# Mutating a minibinder against a bacterial etherase

The target is the SIS domain of N-acetylmuramic acid 6-phosphate etherase from Cutibacterium acnes: AVKGLSAGGRLIYAGAGTSGRLGVLDAAECPPTFSTNPTMVVGLIAGGQQAMFQAVEGAEDDADRGAEELNVLQPGPHDVVVGLAASGRTPWVVGVVRAAKRAGAVTASVCCNHRAVISSEVDLPVEIDAGPEVLTGSTRLKAGTVQKLVLNMISTATMVGLGK

The starting binder has 69 residues in three helices and their loops: SLLAALRTVKKLVGGHGNPALRELYAQWERDIAAFDRSGADSSRELDALYRRMVRRLMAIIRRHERANQ

The predicted pose of the binder on its target:
């Protein structure tokens, strides 16, 4: 990522639902934190900006739309695309990372399952076993926290590497 | 594990010759190892680890800013 962004590339997060919201938030945090150009870190969410505030039913099931939305950004070899899918199977996200790989971008994934479908689609898969929690809804909270941690590691380490 | 995740993050990020980045990784590796030794596994404890790692980052950013001024 350091090499690519130095050459004018971008760090692009793409996810659905909560994962997508985390990616968009991480991208939004970089300009005020590092005094960076707001286009260096980009967040894509299934269902678009509306999905930031309300669930958009069916958006995450459309892999072709994922590919189309990434292609609008005209990805290339200097870009890094990180697919965020807690389940590891979100079709929209799989579509994004496939399109990124076809465009020559470096691809990575962050998910909370073992041997996830998305892991076979990317150059650098991250699989973190969040495990079940005993409390209702807590698996979703734990998966969200792990994803937030990994995303922050990626974006902030990249910015430190760039000398920001 | 989170250490495995950090290893992958290092590969994705690159910039291996940067001393500020090496220092950040060393601090993060220590924090994650301590977390793993504690046996903590709850989302609350993960959030505490996240906040600790952010503090490490902010300290390095502030030091780097002074060096550039």
């Amino acid at each position: 990522a350091v090499k690519g962004l130095s050459a004018g590339g971008r760090l692009i997060y793409a996810g659905a639902g909560t994962s997508g919201r985390l990616g968009v938030l991480d991208a939004a945090e970089c300009p005020p934190t590092f005094s960076t150009n707001p286009t260096m870190v980009v967040g894509l969410i299934a269902g678009g900006q509306q999905a930031m505030f309300q669930a958009v039913e069916g958006a995450e099931d459309d892999a072709d739309r994922g590919a189309e939305e990434l292609n609008v950004l005209q990805p290339g070899p200097h870009d890094v695309v990180v697919g965020l899918a807690a389940s590891g199977r979100t079709p929209w996200v799989v579509g994004v990372v496939r399109a990124a790989k076809r465009a020559g971008a470096v691809t990575a994934s962050v998910c909370c399952n073992h041997r996830a479908v998305i892991s076979s689609e990317v150059d650098l898969p991250v699989e973190i076993d969040a495990g079940p929690e005993v409390l209702t809804g807590s698996t979703r909270l734990k998966a969200g926290t792990v994803q937030k941690l990994v995303l922050n590691m990626i974006s902030t380490a990249t910015m430190v590497g760039l000398g920001k | 594990s989170l250490l495995a995740a950090l290893r992958t993050v290092k590969k994705l990020v690159g910039g291996h010759g940067n001393p500020a980045l090496r220092e950040l990784y060393a601090q993060w590796e220590r924090d994650i190892a301590a977390f793993d030794r504690s046996g903590a596994d709850s989302s609350r404890e993960l959030d505490a680890l996240y906040r600790r790692m952010v503090r490490r980052l902010m300290a390095i950013i502030r030091r780097h800013e002074r060096a550039n001024q």

The site is largely hydrophobic. Binder helix 1 lies against target strand residues, including L124, V126 and I128, and reaches the target helix that carries L149, M153 and A157. Binder helices 2 and 3 cover more of that helix, with helix 3 meeting its polar residues K142, K148 and N152. All structures and binding effects here come from computation, not measurement.

## 1. K11→R + L46→I + Y50→R + E65→R

In the starting binder, K11 touches target L124, L46 touches target K142 and T145, and Y50 lies on target K148, L149 and N152. E65 has no steady partner. What happens when all four change?

Predicted affinity is higher, and all four mutations are kept. R50 retains the tyrosine's neighbors and hydrogen-bonds to target N152, despite the like charge of K148 nearby. I46 touches target T145 and V146, R11 stays on L124, and R65 remains free. Binder D47 loses its salt bridge to target K148. The new hydrogen bond may help, but no single mutation can be credited.

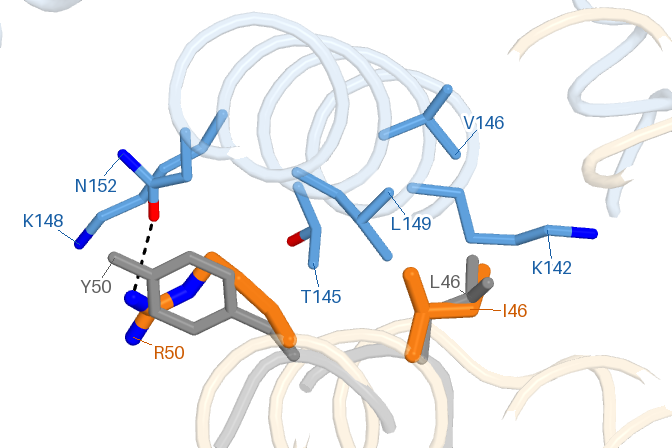
Y50→R and L46→I, with old side chains in gray, new ones in orange, and target residues including T145, K148 and N152 in blue. Dashes in these pictures mark polar contacts in a single prediction; a bond that most other predictions lack is treated as absent in the text.

## 2. V54→N

V54 on binder helix 3 rests against target N152. How does an amide compare with valine here?

It comes out ahead in the prediction and joins the best design so far. N54 hydrogen-bonds to target N152, probably suiting that polar group better than a hydrocarbon does. Binder I61 also gains contact with target V160.

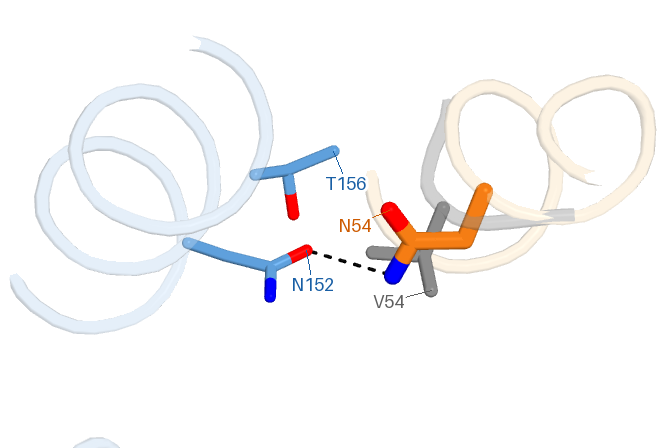
V54→N beside target N152 and T156.

## 3. W28→I + S43→M + M53→Y + N54→S

Binder W28 covers target M153, T156 and A157, S43 touches target L141 and K142, M53 meets target L149 and M153, and N54 bonds to target N152. What follows from replacing them together?

The set is computed to be strongly unfavorable and is dropped. The binder cannot be placed reliably, so there are no new contacts to interpret. Disturbing two neighbors of target M153 at once may contribute.

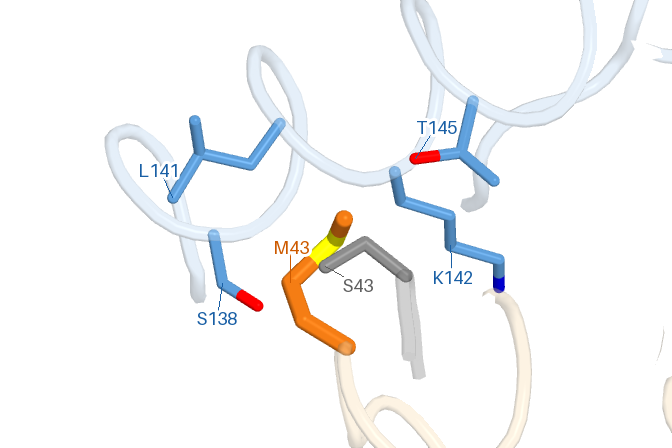
S43→M with target S138, L141, K142 and T145.

## 4. L24→I

L24 on binder helix 2 touches target V160. Does moving the side chain's branch point matter?

Predicted affinity is much higher, and I24 is carried forward. It still touches V160, while binder V13 gains target I154 and T158, and binder L57 trades target F34 for V160. A few other contacts disappear. Isoleucine may seat the helices differently, though the contacts do not explain so large a gain.

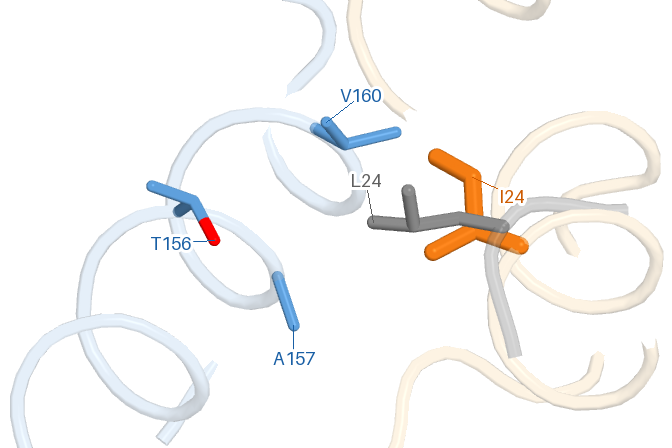
L24→I near target T156, A157 and V160.

## 5. S43→A

S43, early in binder helix 3, hydrogen-bonds to target E133 and touches L141 and K142. What does removing its hydroxyl do?

Predicted binding is essentially unchanged, so serine stays. A43 keeps only target L141, and binder D41 loses its salt bridge to target K142. These polar interactions seem to add little, perhaps because water competes for them.

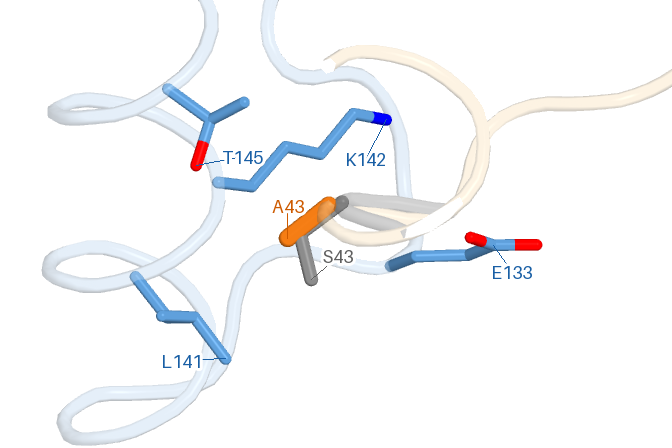
S43→A among target E133, L141, K142 and T145.

## 6. G15→F

G15, in the loop after binder helix 1, only grazes target V2. How does an aromatic ring fare there?

It is predicted to impair binding and is not kept. F15 finds no lasting partner, although neighboring binder H16 now touches target G161. The loop probably gives up glycine's backbone freedom without burying the ring against the target.

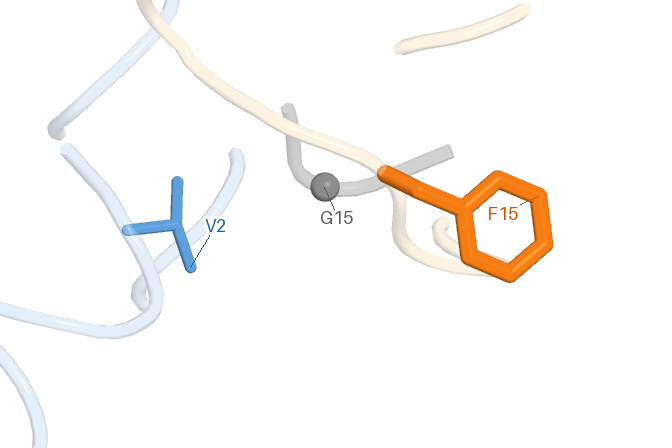
G15→F near target V2.

## 7. V13→R

Binder V13 ends helix 1, making backbone hydrogen bonds with target A1 and V2 and nestling against I154, A157 and T158. What is the effect of arginine?

This design comes out far behind in the prediction, and valine remains. R13 touches target V2, A157 and T158 but not I154, and binder L2, A5 and L12 each lose a contact. A long, charged side chain likely fits this mostly nonpolar spot poorly and unsettles the helix.

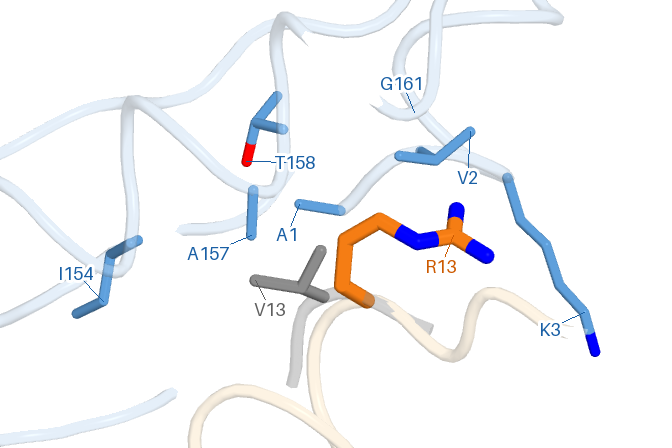
V13→R with target residues including V2, I154, A157 and T158.

## 8. L12→I

Binder L12 sits among target V80, A108, L124 and I154, and its backbone bonds to target A1. How does its isomer compare?

The two are about level in the prediction, so leucine is retained. I12 loses target V80 but preserves the rest, which apparently suffices.

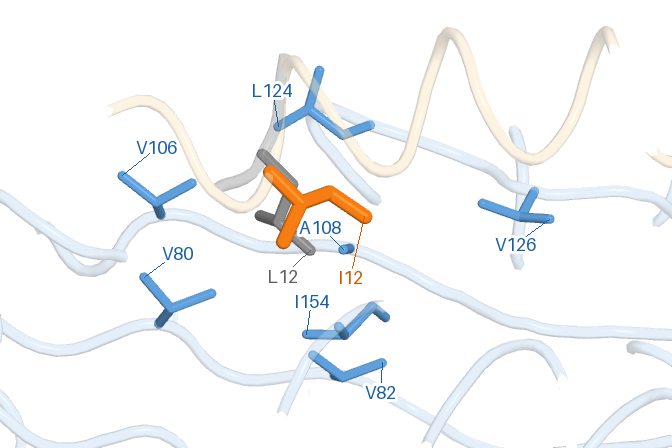
L12→I among target residues including V80, A108, L124 and I154.

## 9. A5→F + T8→M + I24→F + S43→Q

Binder A5 touches target I128, T8 touches target L124 and V126, I24 meets target V160, and S43 contacts target E133, L141 and K142. What if all four grow?

Predicted affinity is much lower, and none is adopted. No dependable binding arrangement emerges. Crowding is a plausible cause, but it cannot be traced to one position.

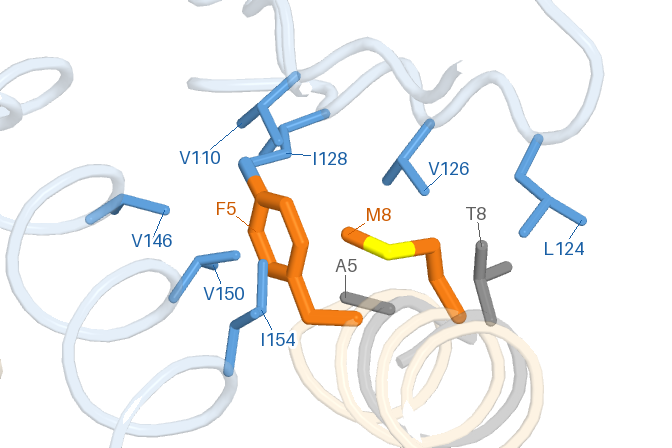
A5→F and T8→M with target residues including L124, V126 and I128.

## 10. R50→W

Binder R50 lies along target K148, L149 and N152, its positive charge close to the lysine's. What does a neutral indole do instead?

The mutation is computed to be unfavorable, so arginine stays. W50 leaves K148 and touches target L149, N152, M153 and T156, while binder N54 loses its hydrogen bond to N152. The bulky ring may suit this partly polar patch less well than flexible arginine, even with the repulsion gone.

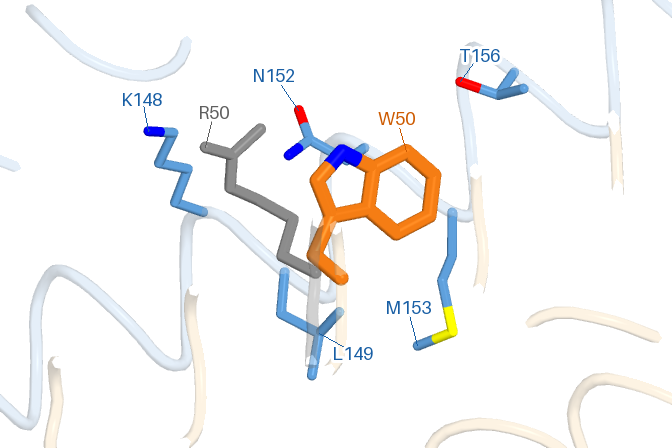
R50→W against target K148, L149, N152, M153 and T156.

## 11. Y25→F + D41→K + S43→P + I61→V

Binder Y25 brushes target A157, and loop residue D41 makes a salt bridge and a backbone hydrogen bond with target K142. Binder S43 contacts target E133, L141 and K142, and I61 touches target V160. How does this combination compare?

Predicted affinity hardly moves, and the best design so far stands. K41 loses the salt bridge but keeps the backbone bond. F25 rests on target A157, P43 on L141 and K142, and V61 on V160. As in design 5, the salt bridge looks dispensable, although opposing effects could cancel.

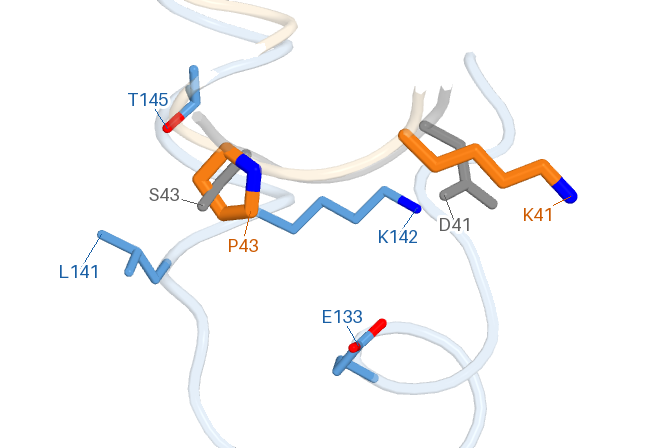
S43→P and D41→K near target E133, L141, K142 and T145.

## 12. I24→V + Y25→A + S43→W + R50→L

On binder helix 2, I24 touches target V160 and Y25 skims A157. On helix 3, S43 meets target E133, L141 and K142, and R50 meets K148, L149 and N152. What results when three shrink and one grows?

The set is predicted to impair binding severely and is discarded. The binder shifts: V24 and A25 have no steady contacts, L50 touches target V146 and L149, and W43 occupies a patch including target C112, D129 and A130. That new packing may come at the expense of the original fit, though the four effects cannot be separated.

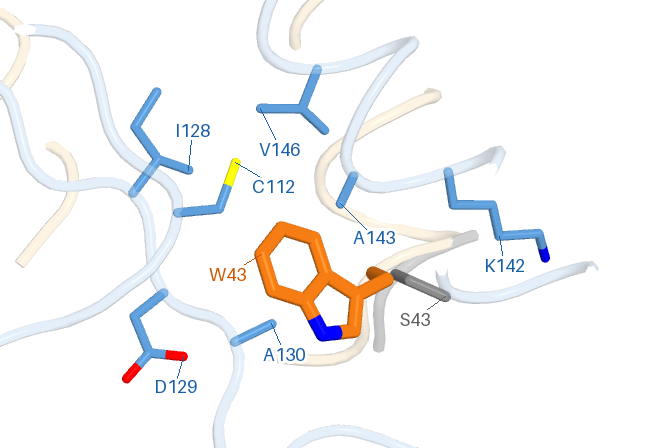
S43→W, with the old binder overlaid on the new pose, near target residues including C112, D129, A130 and K142.

## 13. W28→L

W28 on binder helix 2 spans target M153 and A157. What happens with a smaller hydrophobic residue?

Leucine comes out behind in the prediction, so tryptophan is kept. L28 reaches only M153, suggesting that the broad ring is useful for bridging successive turns of the target helix.

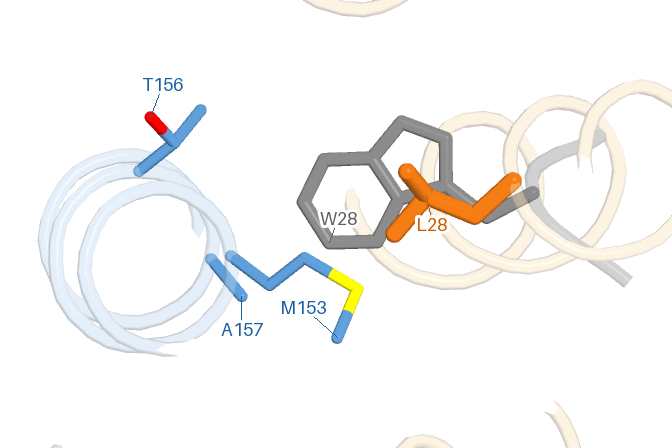
W28→L beside target M153, T156 and A157.

## 14. D47→N

D47 on binder helix 3 has only glancing contact with target T145 and K148. Does its charge matter?

The mutation is computed to be about neutral, and aspartate remains. N47 just brushes T145. The salt bridge to target K148 is already lost in design 1, so there is probably little left to lose.

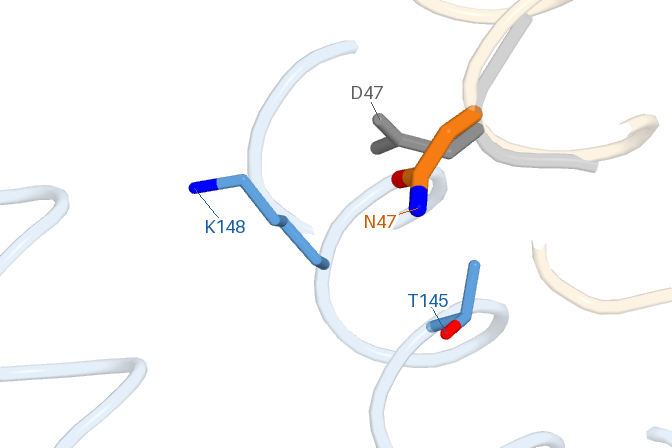
D47→N near target T145 and K148.

## 15. A5→V + G15→I + L49→V + N54→Q

Binder A5 touches target I128, G15 and L49 lightly graze target V2 and L149 respectively, and N54 bonds to target N152. How do these four mutations fare together?

They come out far behind in the prediction and are set aside. V5 meets target V126 and V150, I15 touches target V2, V49 loses contact, and Q54 no longer hydrogen-bonds to N152. Altered seating of helix 1 and the missing bond could both contribute, but neither is isolated.

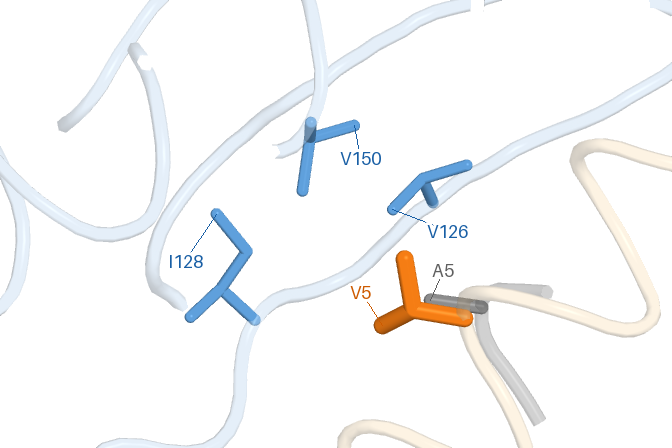
A5→V with target V126, I128 and V150.

## 16. I46→L

Binder I46 contacts target K142, T145 and V146. What does restoring the starting leucine do?

Predicted affinity is similar, and isoleucine stays. L46 still covers T145 and V146, so either isomer seems adequate. Binder N54 loses its hydrogen bond to target N152 while binder R50 gains one, possibly compensating.

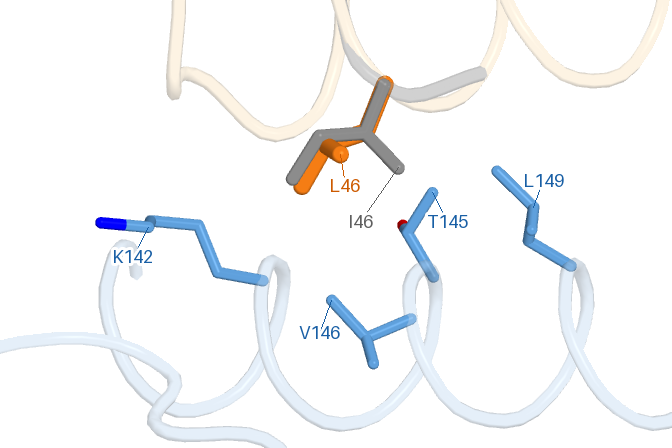
I46→L among target K142, T145, V146 and L149.

## 17. G14→V

G14, just past binder helix 1, scarcely reaches target V2. What is the effect of giving it a branched side chain?

Predicted affinity is lower, so glycine is retained. V14 has no stable target contact, and binder L12 loses both its backbone bond to target A1 and its contact with A108. Valine may restrict the turn that positions the end of the helix.

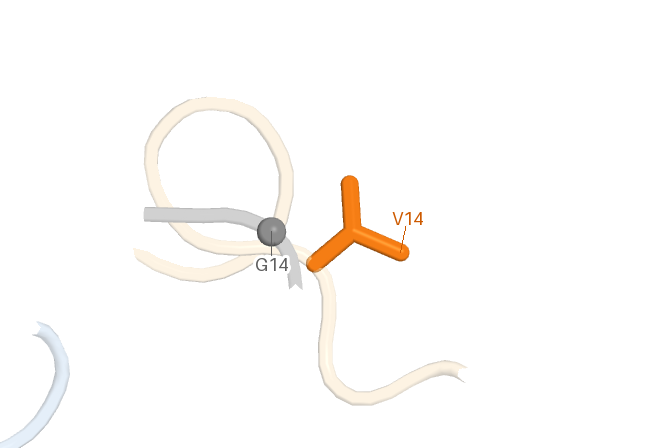
G14→V, with no target residue close enough to be drawn.

## 18. T8→V

T8 on binder helix 1 lies across target L124 and V126. What changes when a methyl replaces its hydroxyl?

The prediction is effectively a tie, leaving threonine in place. V8 touches the same residues, suggesting that shape matters more here than the hydroxyl.

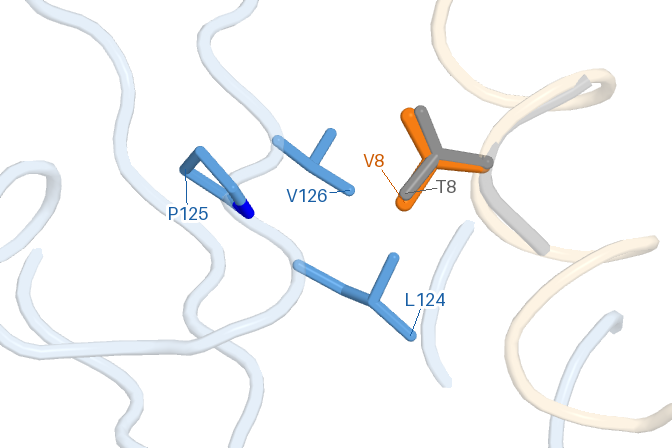
T8→V over target L124, P125 and V126.

## 19. L57→S

L57 on binder helix 3 rests on target T156 and V160. How does a small polar residue compare?

It is predicted to improve binding slightly and is kept. S57 only skims T156, while binder W28 gains target T156, D47 gains target T145, and L49 gains target L149. Binder V13 loses target I154 and T158. Less bulk may let neighboring side chains settle closer, but the small gain makes this tentative.

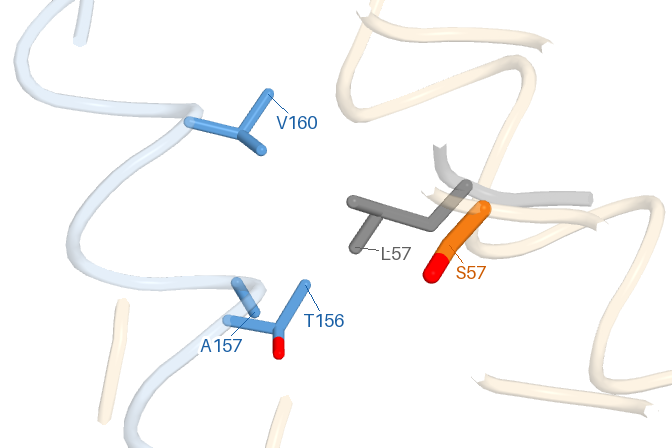
L57→S near target T156, A157 and V160.

## What this target wants from a binder

Design 19 is the best overall, with much higher predicted affinity than the start. It carries K11→R + L24→I + L46→I + Y50→R + V54→N + L57→S + E65→R.

Its sequence is: SLLAALRTVKRLVGGHGNPALREIYAQWERDIAAFDRSGADSSREIDALRRRMNRRSMAIIRRHRRANQ

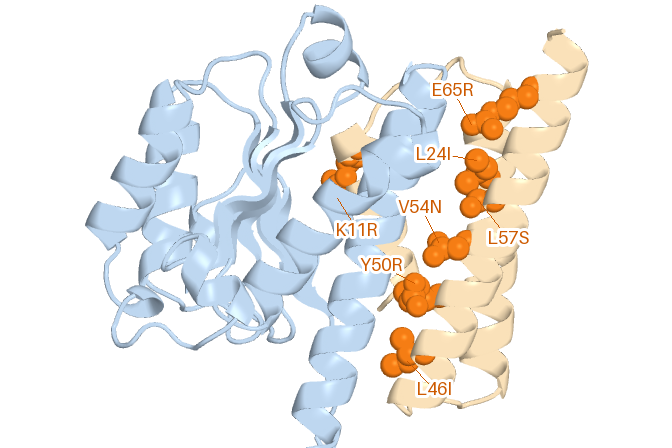
The final complex, with the target in pale blue, the binder in pale orange, and side chains that differ from the start as orange spheres.

The predictions favor a closely fitted hydrophobic face. On binder helix 1, L2, A5, V9, L12 and V13 supply that packing, with valine preferred over arginine at 13. Position 12 accepts leucine or isoleucine, and position 8 threonine or valine. On helix 2, isoleucine at 24 against target V160 gives the largest predicted gain, and tryptophan is preferred over leucine at 28, across target M153 and A157.

On binder helix 3, the predictions favor polar partners for target N152: asparagine at 54, and arginine over tryptophan at 50. Position 46 takes either leucine or isoleucine, and serine has a slight edge at 57. The charges at 41 and 47 and the hydroxyl at 43 appear to matter little.

The predictions argue against a long charged residue at binder position 13 and against bulky replacements for loop glycines 14 and 15. Enlarging A5 or putting a large residue at 43 also calls for caution, although that evidence comes only from designs with several mutations.